Q: The target is a WGR domain-containing protein from Sirenicapillariaceae, with this sequence: MNATITTIRKVTLNFFDPSCNSNKVWIGTVTSDGKFIAEWGRVLEGSHRQSKTKQFPSISQAENELDKKIAEKLGLWLSIHRNR

The starting design is a 75-residue minibinder: MNGLSPEEALKIVMEIVEKEQGVDYKKEIKRGYKKDVLIDLIIYIEDFKDDDPAVKKLKFSDEDIEKIVEYIRKV

Backbone model:
Amino acid sequence: MNATITTIRKVTLNFFDPSCNSNKVWIGTVTSDGKFIAEWGRVLEGSHRQSKTKQFPSISQAENELDKKIAEKLGLWLSIHRNR
Amino acid sequence: MNGLSPEEALKIVMEIVEKEQGVDYKKEIKRGYKKDVLIDLIIYIEDFKDDDPAVKKLKFSDEDIEKIVEYIRKV
């Protein structure tokens, strides 16, 4: 039986605003070895995707980080594009 | 953010990210993507202000982030 690293949870957030030529993706991934992986960049081809990885002592802590970052990104996007 | 304006802080972070990630943000700004570039920078700040030594030195608080967001919103 192989010790295979698997994806526990993966969330993709797409942010589209043609008024400022913004078409971005943010991707958060939690893996079975307790890593949180953040990736982001423009959706369109040829764009550099940026990435950073953080290691946590447990899957639960990595999932907490993912939840925190999701809330942060949604709040950030709403604040930048406030149209209410 | 060490007494810097949002614009000054973003300029410093832009140079940090250009160097670290090999991206040419100045070119993208000239192509008309300024606001899109600034959004990349605030994402970088929010995600790595506690992890990237160069960004950590700027000591971004939650209040600083709010000021930067407001600046970007008006761009």
């Amino acid at each position: 039986m192989n010790a295979t690293i698997t994806t526990i949870r993966k969330v993709t957030l797409n942010f589209f605003d043609p008024s400022c030529n913004s078409n971005k993706v943010w991707i958060g991934t939690v893996t079975s070895d307790g890593k949180f992986i953040a990736e982001w960049g423009r959706v369109l081809e040829g764009s550099h995707r940026q990435s950073k990885t953080k290691q946590f002592p447990s899957i639960s802590q990595a999932e907490n980080e993912l939840d925190k970052k999701i809330a942060e990104k949604l709040g950030l996007w709403l604040s930048i594009h406030r149209n209410r | 953010m060490n007494g810097l304006s949002p614009e000054e802080a973003l300029k410093i972070v832009m140079e940090i990210v250009e160097k670290e990630q090999g991206v040419d943000y100045k070119k993208e700004i000239k192509r008309g993507y300024k606001k899109d570039v600034l959004i990349d920078l605030i994402i970088y700040i929010e995600d790595f202000k506690d992890d990237d030594p160069a960004v950590k030195k700027l000591k971004f608080s939650d209040e600083d982030i709010e000021k930067i967001v407001e600046y970007i919103r008006k761009v």

Where do they meet?

A: The binder's third helix lies across target strands bearing Lys24, Trp40, Arg42 and Lys52, and a helical surface bearing Lys69, Glu72, Lys73, Leu76 and Ile80. Its fifth helix reaches target Ser79, Ile80 and Arg82. All structures and binding effects here are computed predictions, with no experimental measurements behind them. Each step is made on, and compared with, the best design so far, called the reference.

Q: Does D40K improve binding to the target?

A: No, predicted binding is worse, so the starting design remains the reference. Binder Asp40, in the third helix, forms a salt bridge with target Lys24. The variant cannot be placed reliably, but exchanging that attraction for repulsion is a plausible cause.

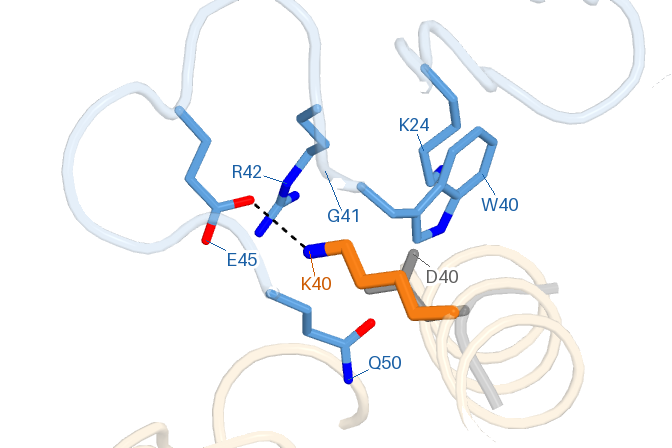
D40K near target Lys24, Trp40 and Arg42, with the old side chain gray, the new one orange and target residues blue. The close-ups each come from a single predicted structure, whose polar contacts are dashed; the text goes by what most predictions agree on, which may be fewer bonds.

Q: Do R31M and E46L together strengthen the binder's hold?

A: No, modelled binding gets far weaker, and both are dropped. Binder Arg31, in the second helix, sits near the like charge of target Arg42. Binder Glu46, in the third, lies near target Glu72 and pairs with Lys73. Losing that salt bridge may outweigh any relief from repulsion, but the variant has no dependable bound structure, and neither replacement can be blamed alone.

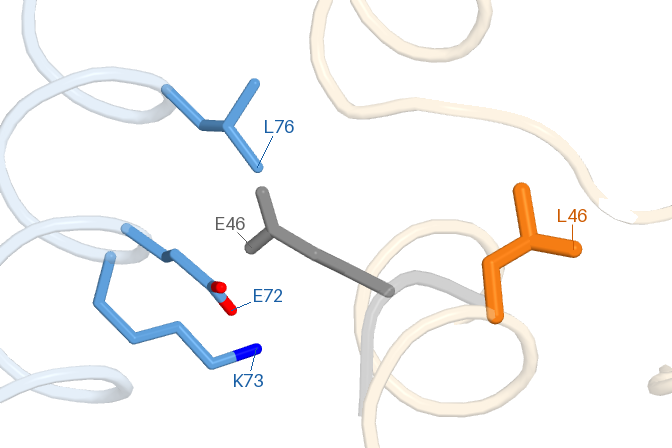
E46L beside target Glu72, Lys73 and Leu76.

Q: Do E46Q and D47E make this a weaker binder?

A: No, it is predicted to be stronger, and becomes the reference. Binder Gln46 rests against target Glu72 and hydrogen-bonds to Lys73, keeping a polar link without the repulsion. The longer binder Glu47 retains the salt bridges to target Lys69 and Lys73, adding packing against Trp40 and Lys69 and a backbone hydrogen bond with Lys52. Binder Asp51 also gains a salt bridge to target Lys52. Either replacement, or both, could account for the gain.

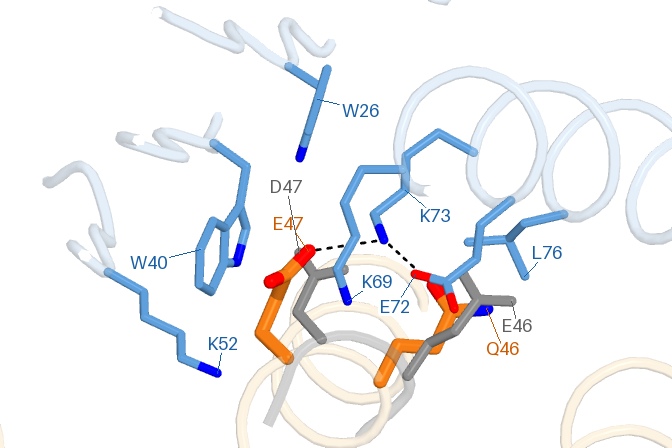
E46Q and D47E among target Trp40, Lys52, Lys69, Glu72 and Lys73.

Q: How would you rate Q21N with K35I: helps, hurts, or neutral?

A: Neutral in the predictions, so the reference stands. Binder position 21, in the first helix, only grazes target Gln50 with either amide. Binder position 35, in the third, leans on target Cys20 as lysine or isoleucine, suggesting that this contact needs no charge.

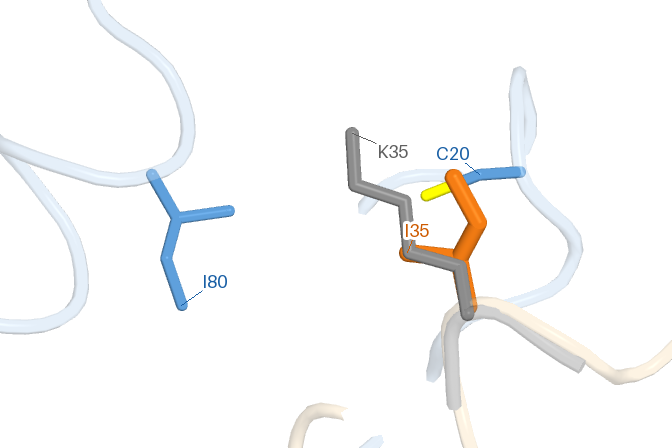
K35I with target Cys20 and Ile80.

Q: How does E28R compare with the reference?

A: It probably matches the reference in predicted binding, and is not adopted at this step. Binder Glu28, in the second helix, forms a salt bridge with target Arg42. Arginine puts a like charge there but pairs with target Glu45, so the effects may cancel.

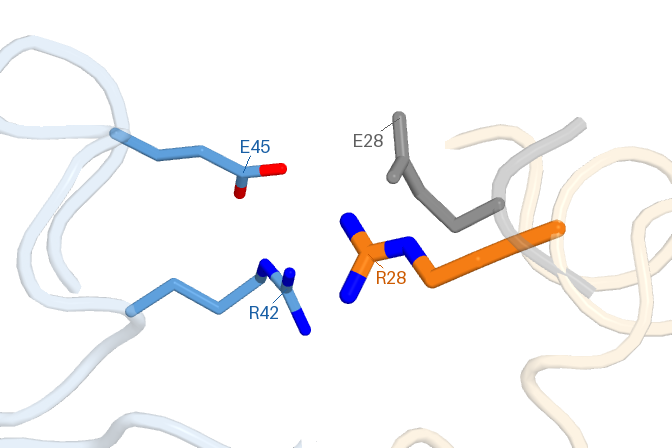
E28R with target Arg42 and Glu45.

Q: Is the I42V variant likely to gain or lose affinity?

A: Likely neither; computed affinity holds, and the binder keeps Ile42. Both side chains reach from the third helix to target Leu76, so isoleucine's extra carbon appears to add little.

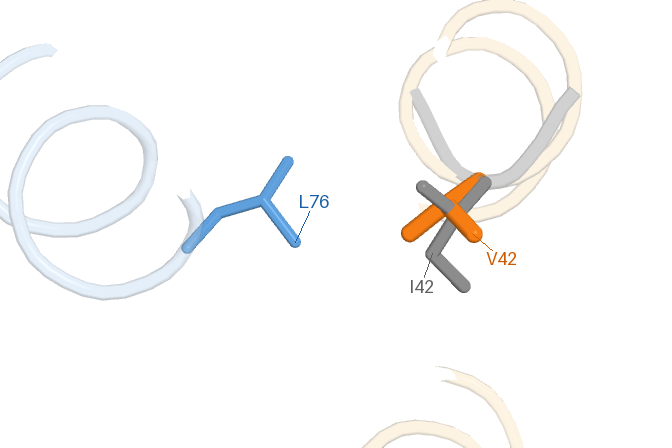
I42V beside target Leu76.

Q: Does E47K improve binding?

A: No, it makes predicted binding far worse and is discarded. Binder Glu47 pairs with target Lys69 and Lys73. No trustworthy arrangement emerges for the variant, but lysine would presumably break those salt bridges and face repulsion from the same partners.

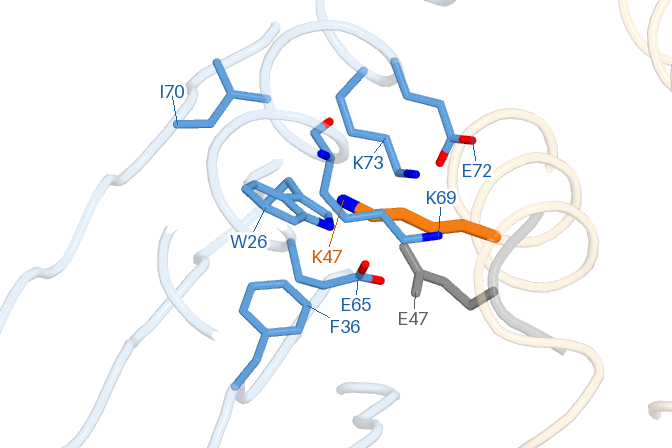
E47K laid onto the earlier design's pose, near target Trp26, Lys69, Glu72 and Lys73.

Q: Does D40Y strengthen the hold on the target?

A: No, the hold is expected to weaken, so the binder keeps Asp40. Tyrosine lies against target Trp40 and Arg42 but gives up the salt bridge to Lys24. Binder Ile43 and Phe48 also lose contact with target Lys73 and Lys52, respectively. Together with D40K, this suggests that negative charge matters more here than added bulk.

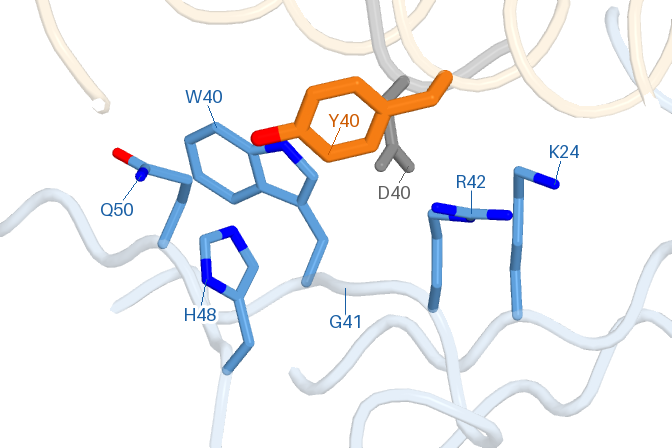
D40Y near target Lys24, Trp40 and Arg42.

Q: Does K74H make this a weaker binder?

A: No, predicted binding is essentially unchanged, and the reference stays. Binder position 74, in the fifth helix, makes no lasting target contact with either side chain, which probably explains the tolerance.

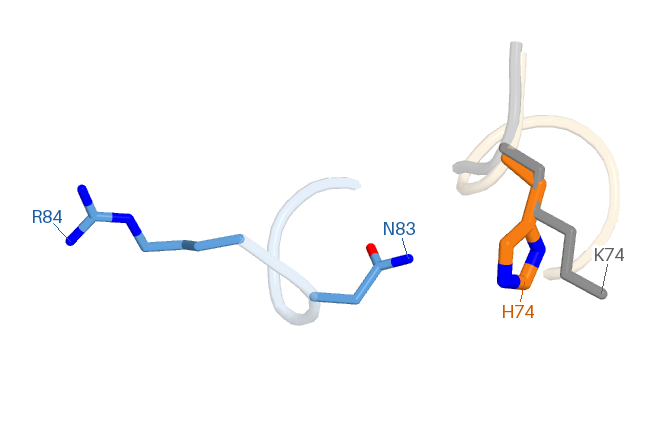
K74H with target Asn83 and Arg84.

Q: Does F48M help, hurt, or make no difference?

A: It helps predicted binding and joins the reference. Binder Met48, in the third helix, touches target Trp40 and Lys52 just as phenylalanine does. Neighbouring binder Glu47 gains a salt bridge to target Lys52, although binder Ile72 loses contact with target Ile80. The flexible methionine may let that lysine settle closer to the glutamate.

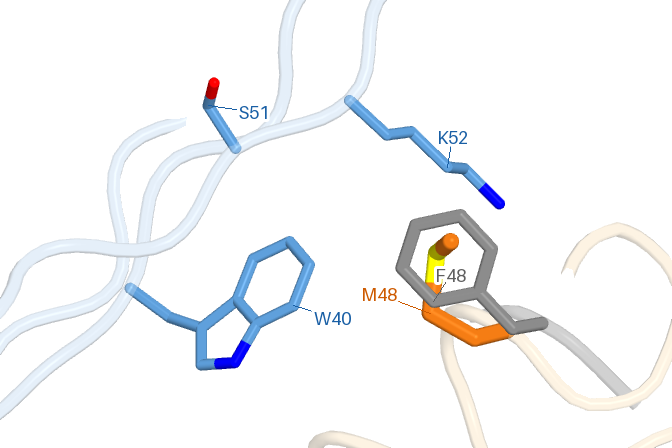
F48M beside target Trp40, Ser51 and Lys52.

Q: How does Q46I with R73E fare against the reference?

A: It is predicted to underperform by a wide margin, and neither is kept. Isoleucine cannot make binder Gln46's side-chain hydrogen bond to target Lys73. Binder Arg73, in the fifth helix, rests on target Ile80 near Arg82, where glutamate might seem attractive on charge alone. The variant's placement is too uncertain to check that, and the two effects cannot be separated.

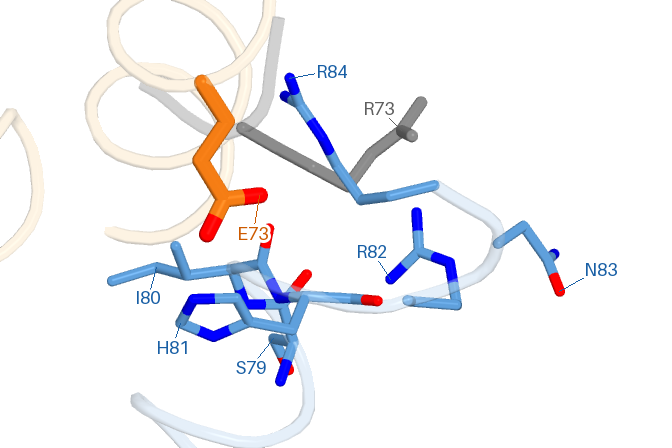
R73E laid onto the earlier design's pose, near target Ser79, Ile80 and Arg82.

Q: Would I43W with V69L gain or lose affinity?

A: It is expected to lose a great deal, so the reference stands. Binder Ile43, in the third helix, touches target Trp40 and Leu76; tryptophan also reaches target Phe15, Lys24, Val25 and Trp26. In the fifth helix, binder Leu69 keeps valine's contact with target Leu76 and trades Ser79 for Ile80. The added contacts do not explain the loss, though crowding is possible.

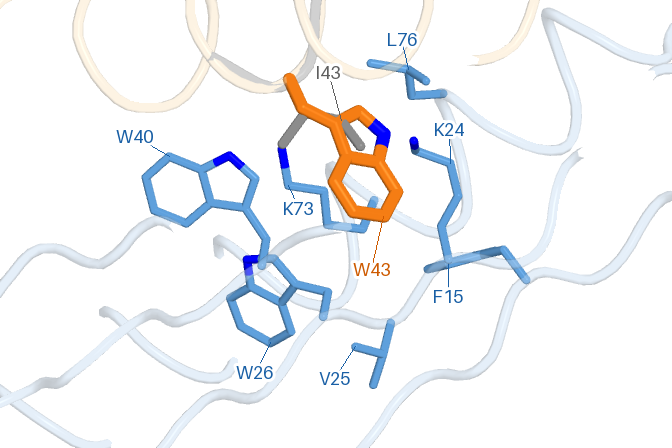
I43W among target Phe15, Lys24, Val25, Trp26, Trp40 and Leu76.

Q: Do M48L and R73G improve binding?

A: No, computed binding worsens, and both are set aside. Binder Leu48 still meets target Lys52 but lacks methionine's contact with Trp40. Binder Gly73 only brushes target Ile80 and Asn83, whereas arginine lies against Ile80. Glycine can also destabilize a helix. Lost packing at either position could be responsible.

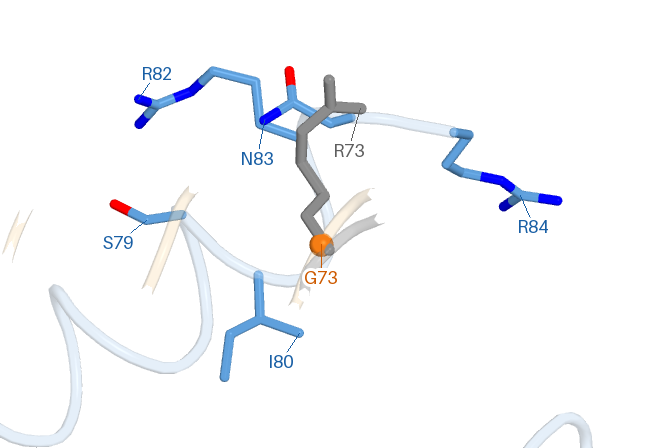
R73G near target Ile80, Arg82 and Asn83.

Q: Does D36W strengthen the binder's grip?

A: No, the modelled grip gets weaker, so binder Asp36 stays. From the third helix, it hydrogen-bonds to target Ser22 and forms salt bridges with Lys24 and Arg42. Tryptophan touches those same residues and preserves a backbone hydrogen bond with target Lys24, but loses the polar side-chain links. Packing seems a poor substitute in this positive patch.

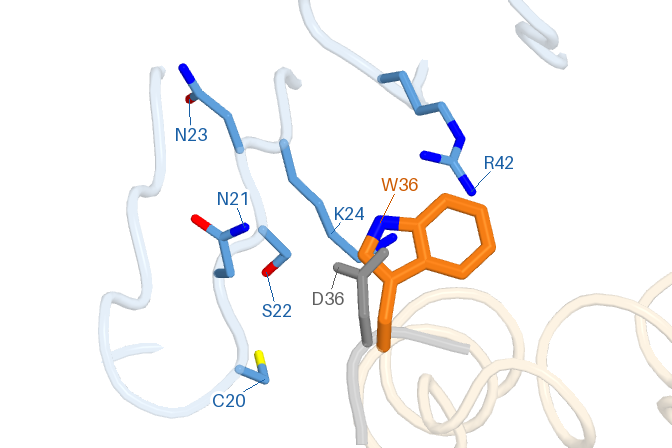
D36W beside target Ser22, Lys24 and Arg42.

Q: Do I43M and V69Y make the binder weaker?

A: Yes, weaker by prediction, and neither carries forward. Binder Met43 keeps target Trp40 but exchanges Leu76 for Trp26. Binder Tyr69 meets target Leu76 and Ser79, as valine does. Compact, branched side chains may fit better, although neither position is changed alone.

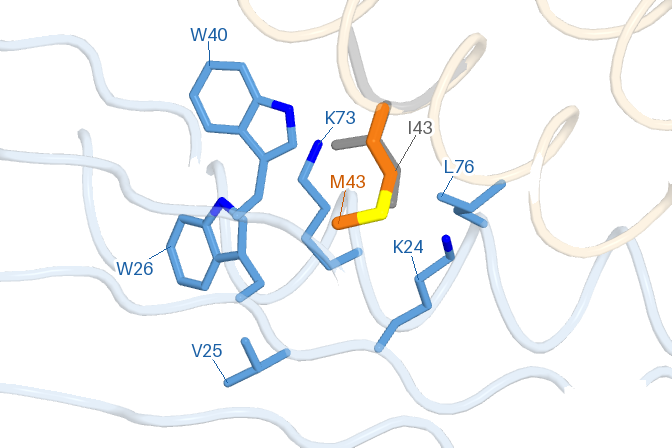
I43M near target Trp26, Trp40 and Leu76.

Q: How would you rate E28R on the current reference: helps, hurts, or neutral?

A: It helps predicted binding this time and enters the reference. Binder Arg28 keeps glutamate's packing against target Arg42 but loses the salt bridge, sitting near the like charges of target Lys24 and Arg42. Binder Asp36 gains contact with target Asn21, while binder Val23 loses target His48. These contacts do not explain the gain. The same replacement is neutral when the binder carries Phe48, so its effect may depend on the surrounding sequence.

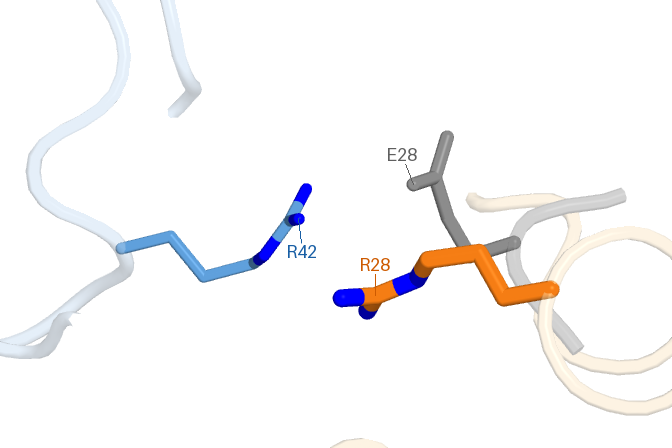
E28R beside target Arg42.

Q: How does E47L compare with the reference?

A: It falls far below the reference in predicted binding and is dropped. Binder Glu47 now hydrogen-bonds to target Trp26 and pairs with Lys52, Lys69 and Lys73. The variant yields no convincing bound arrangement, but leucine can supply none of those side-chain bonds. As with E47K, losing the carboxylate is the likely cause.

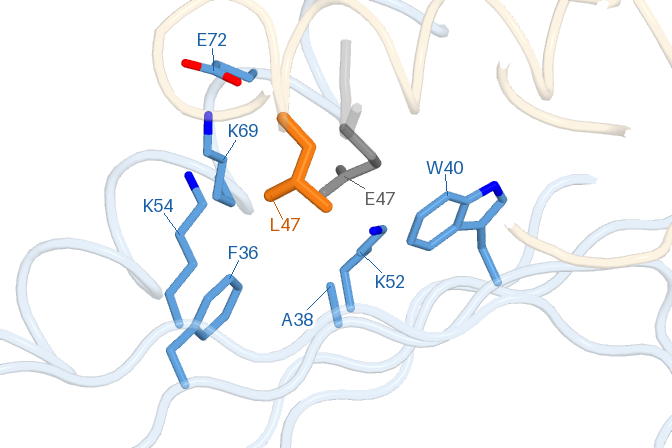
E47L among target Trp40, Lys52, Lys69 and Glu72.

Q: Which design comes out best overall?

A: The one carrying E28R, E46Q, D47E and F48M. It is predicted to bind far better than the starting design, and its interface is modelled with confidence. Its sequence is: MNGLSPEEALKIVMEIVEKEQGVDYKKRIKRGYKKDVLIDLIIYIQEMKDDDPAVKKLKFSDEDIEKIVEYIRKV

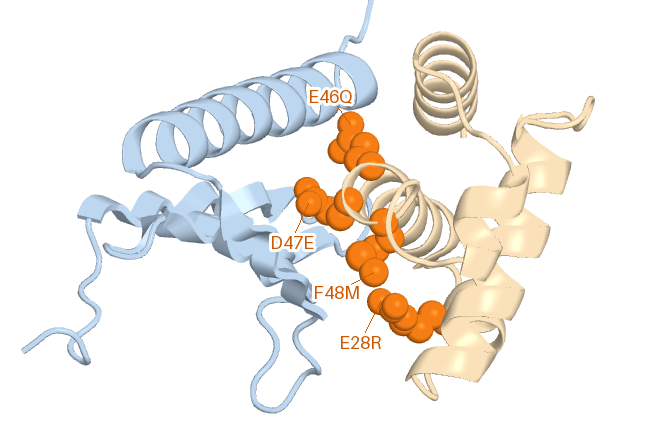
The whole final complex, with the target pale blue, the binder pale orange and side chains that differ from the start as orange spheres.

Q: What does this target want from a binder?

A: The predictions favor a third helix that presents acids to the target's positive patches. Binder Asp36 pairs with target Lys24 and Arg42, binder Asp40 with target Lys24, and binder Glu47 with target Lys52, Lys69 and Lys73. Neutral, polar glutamine appears to suit binder position 46, between target Glu72 and Lys73, though that evidence comes from paired replacements.

Around those charges, they favor moderately sized nonpolar side chains: binder Ile43 and Met48 against target Trp40, and binder Val69 and either isoleucine or valine at 42 against target Leu76. Binder Ile39 also meets target Trp77 and Ile80, but is never varied. The best design keeps binder Arg73 against target Ile80, while binder Arg28 helps only in the Met48 design. Binder positions 21, 35 and 74 tolerate the replacements tried.

The predictions argue against removing or reversing the charges at binder positions 36, 40 and 47. With less certainty about the individual culprit, they also disfavor a hydrophobic residue at 46, enlarging 43 and 69 together, and combining leucine at 48 with glycine at 73. Touching more of the target does not by itself improve predicted binding.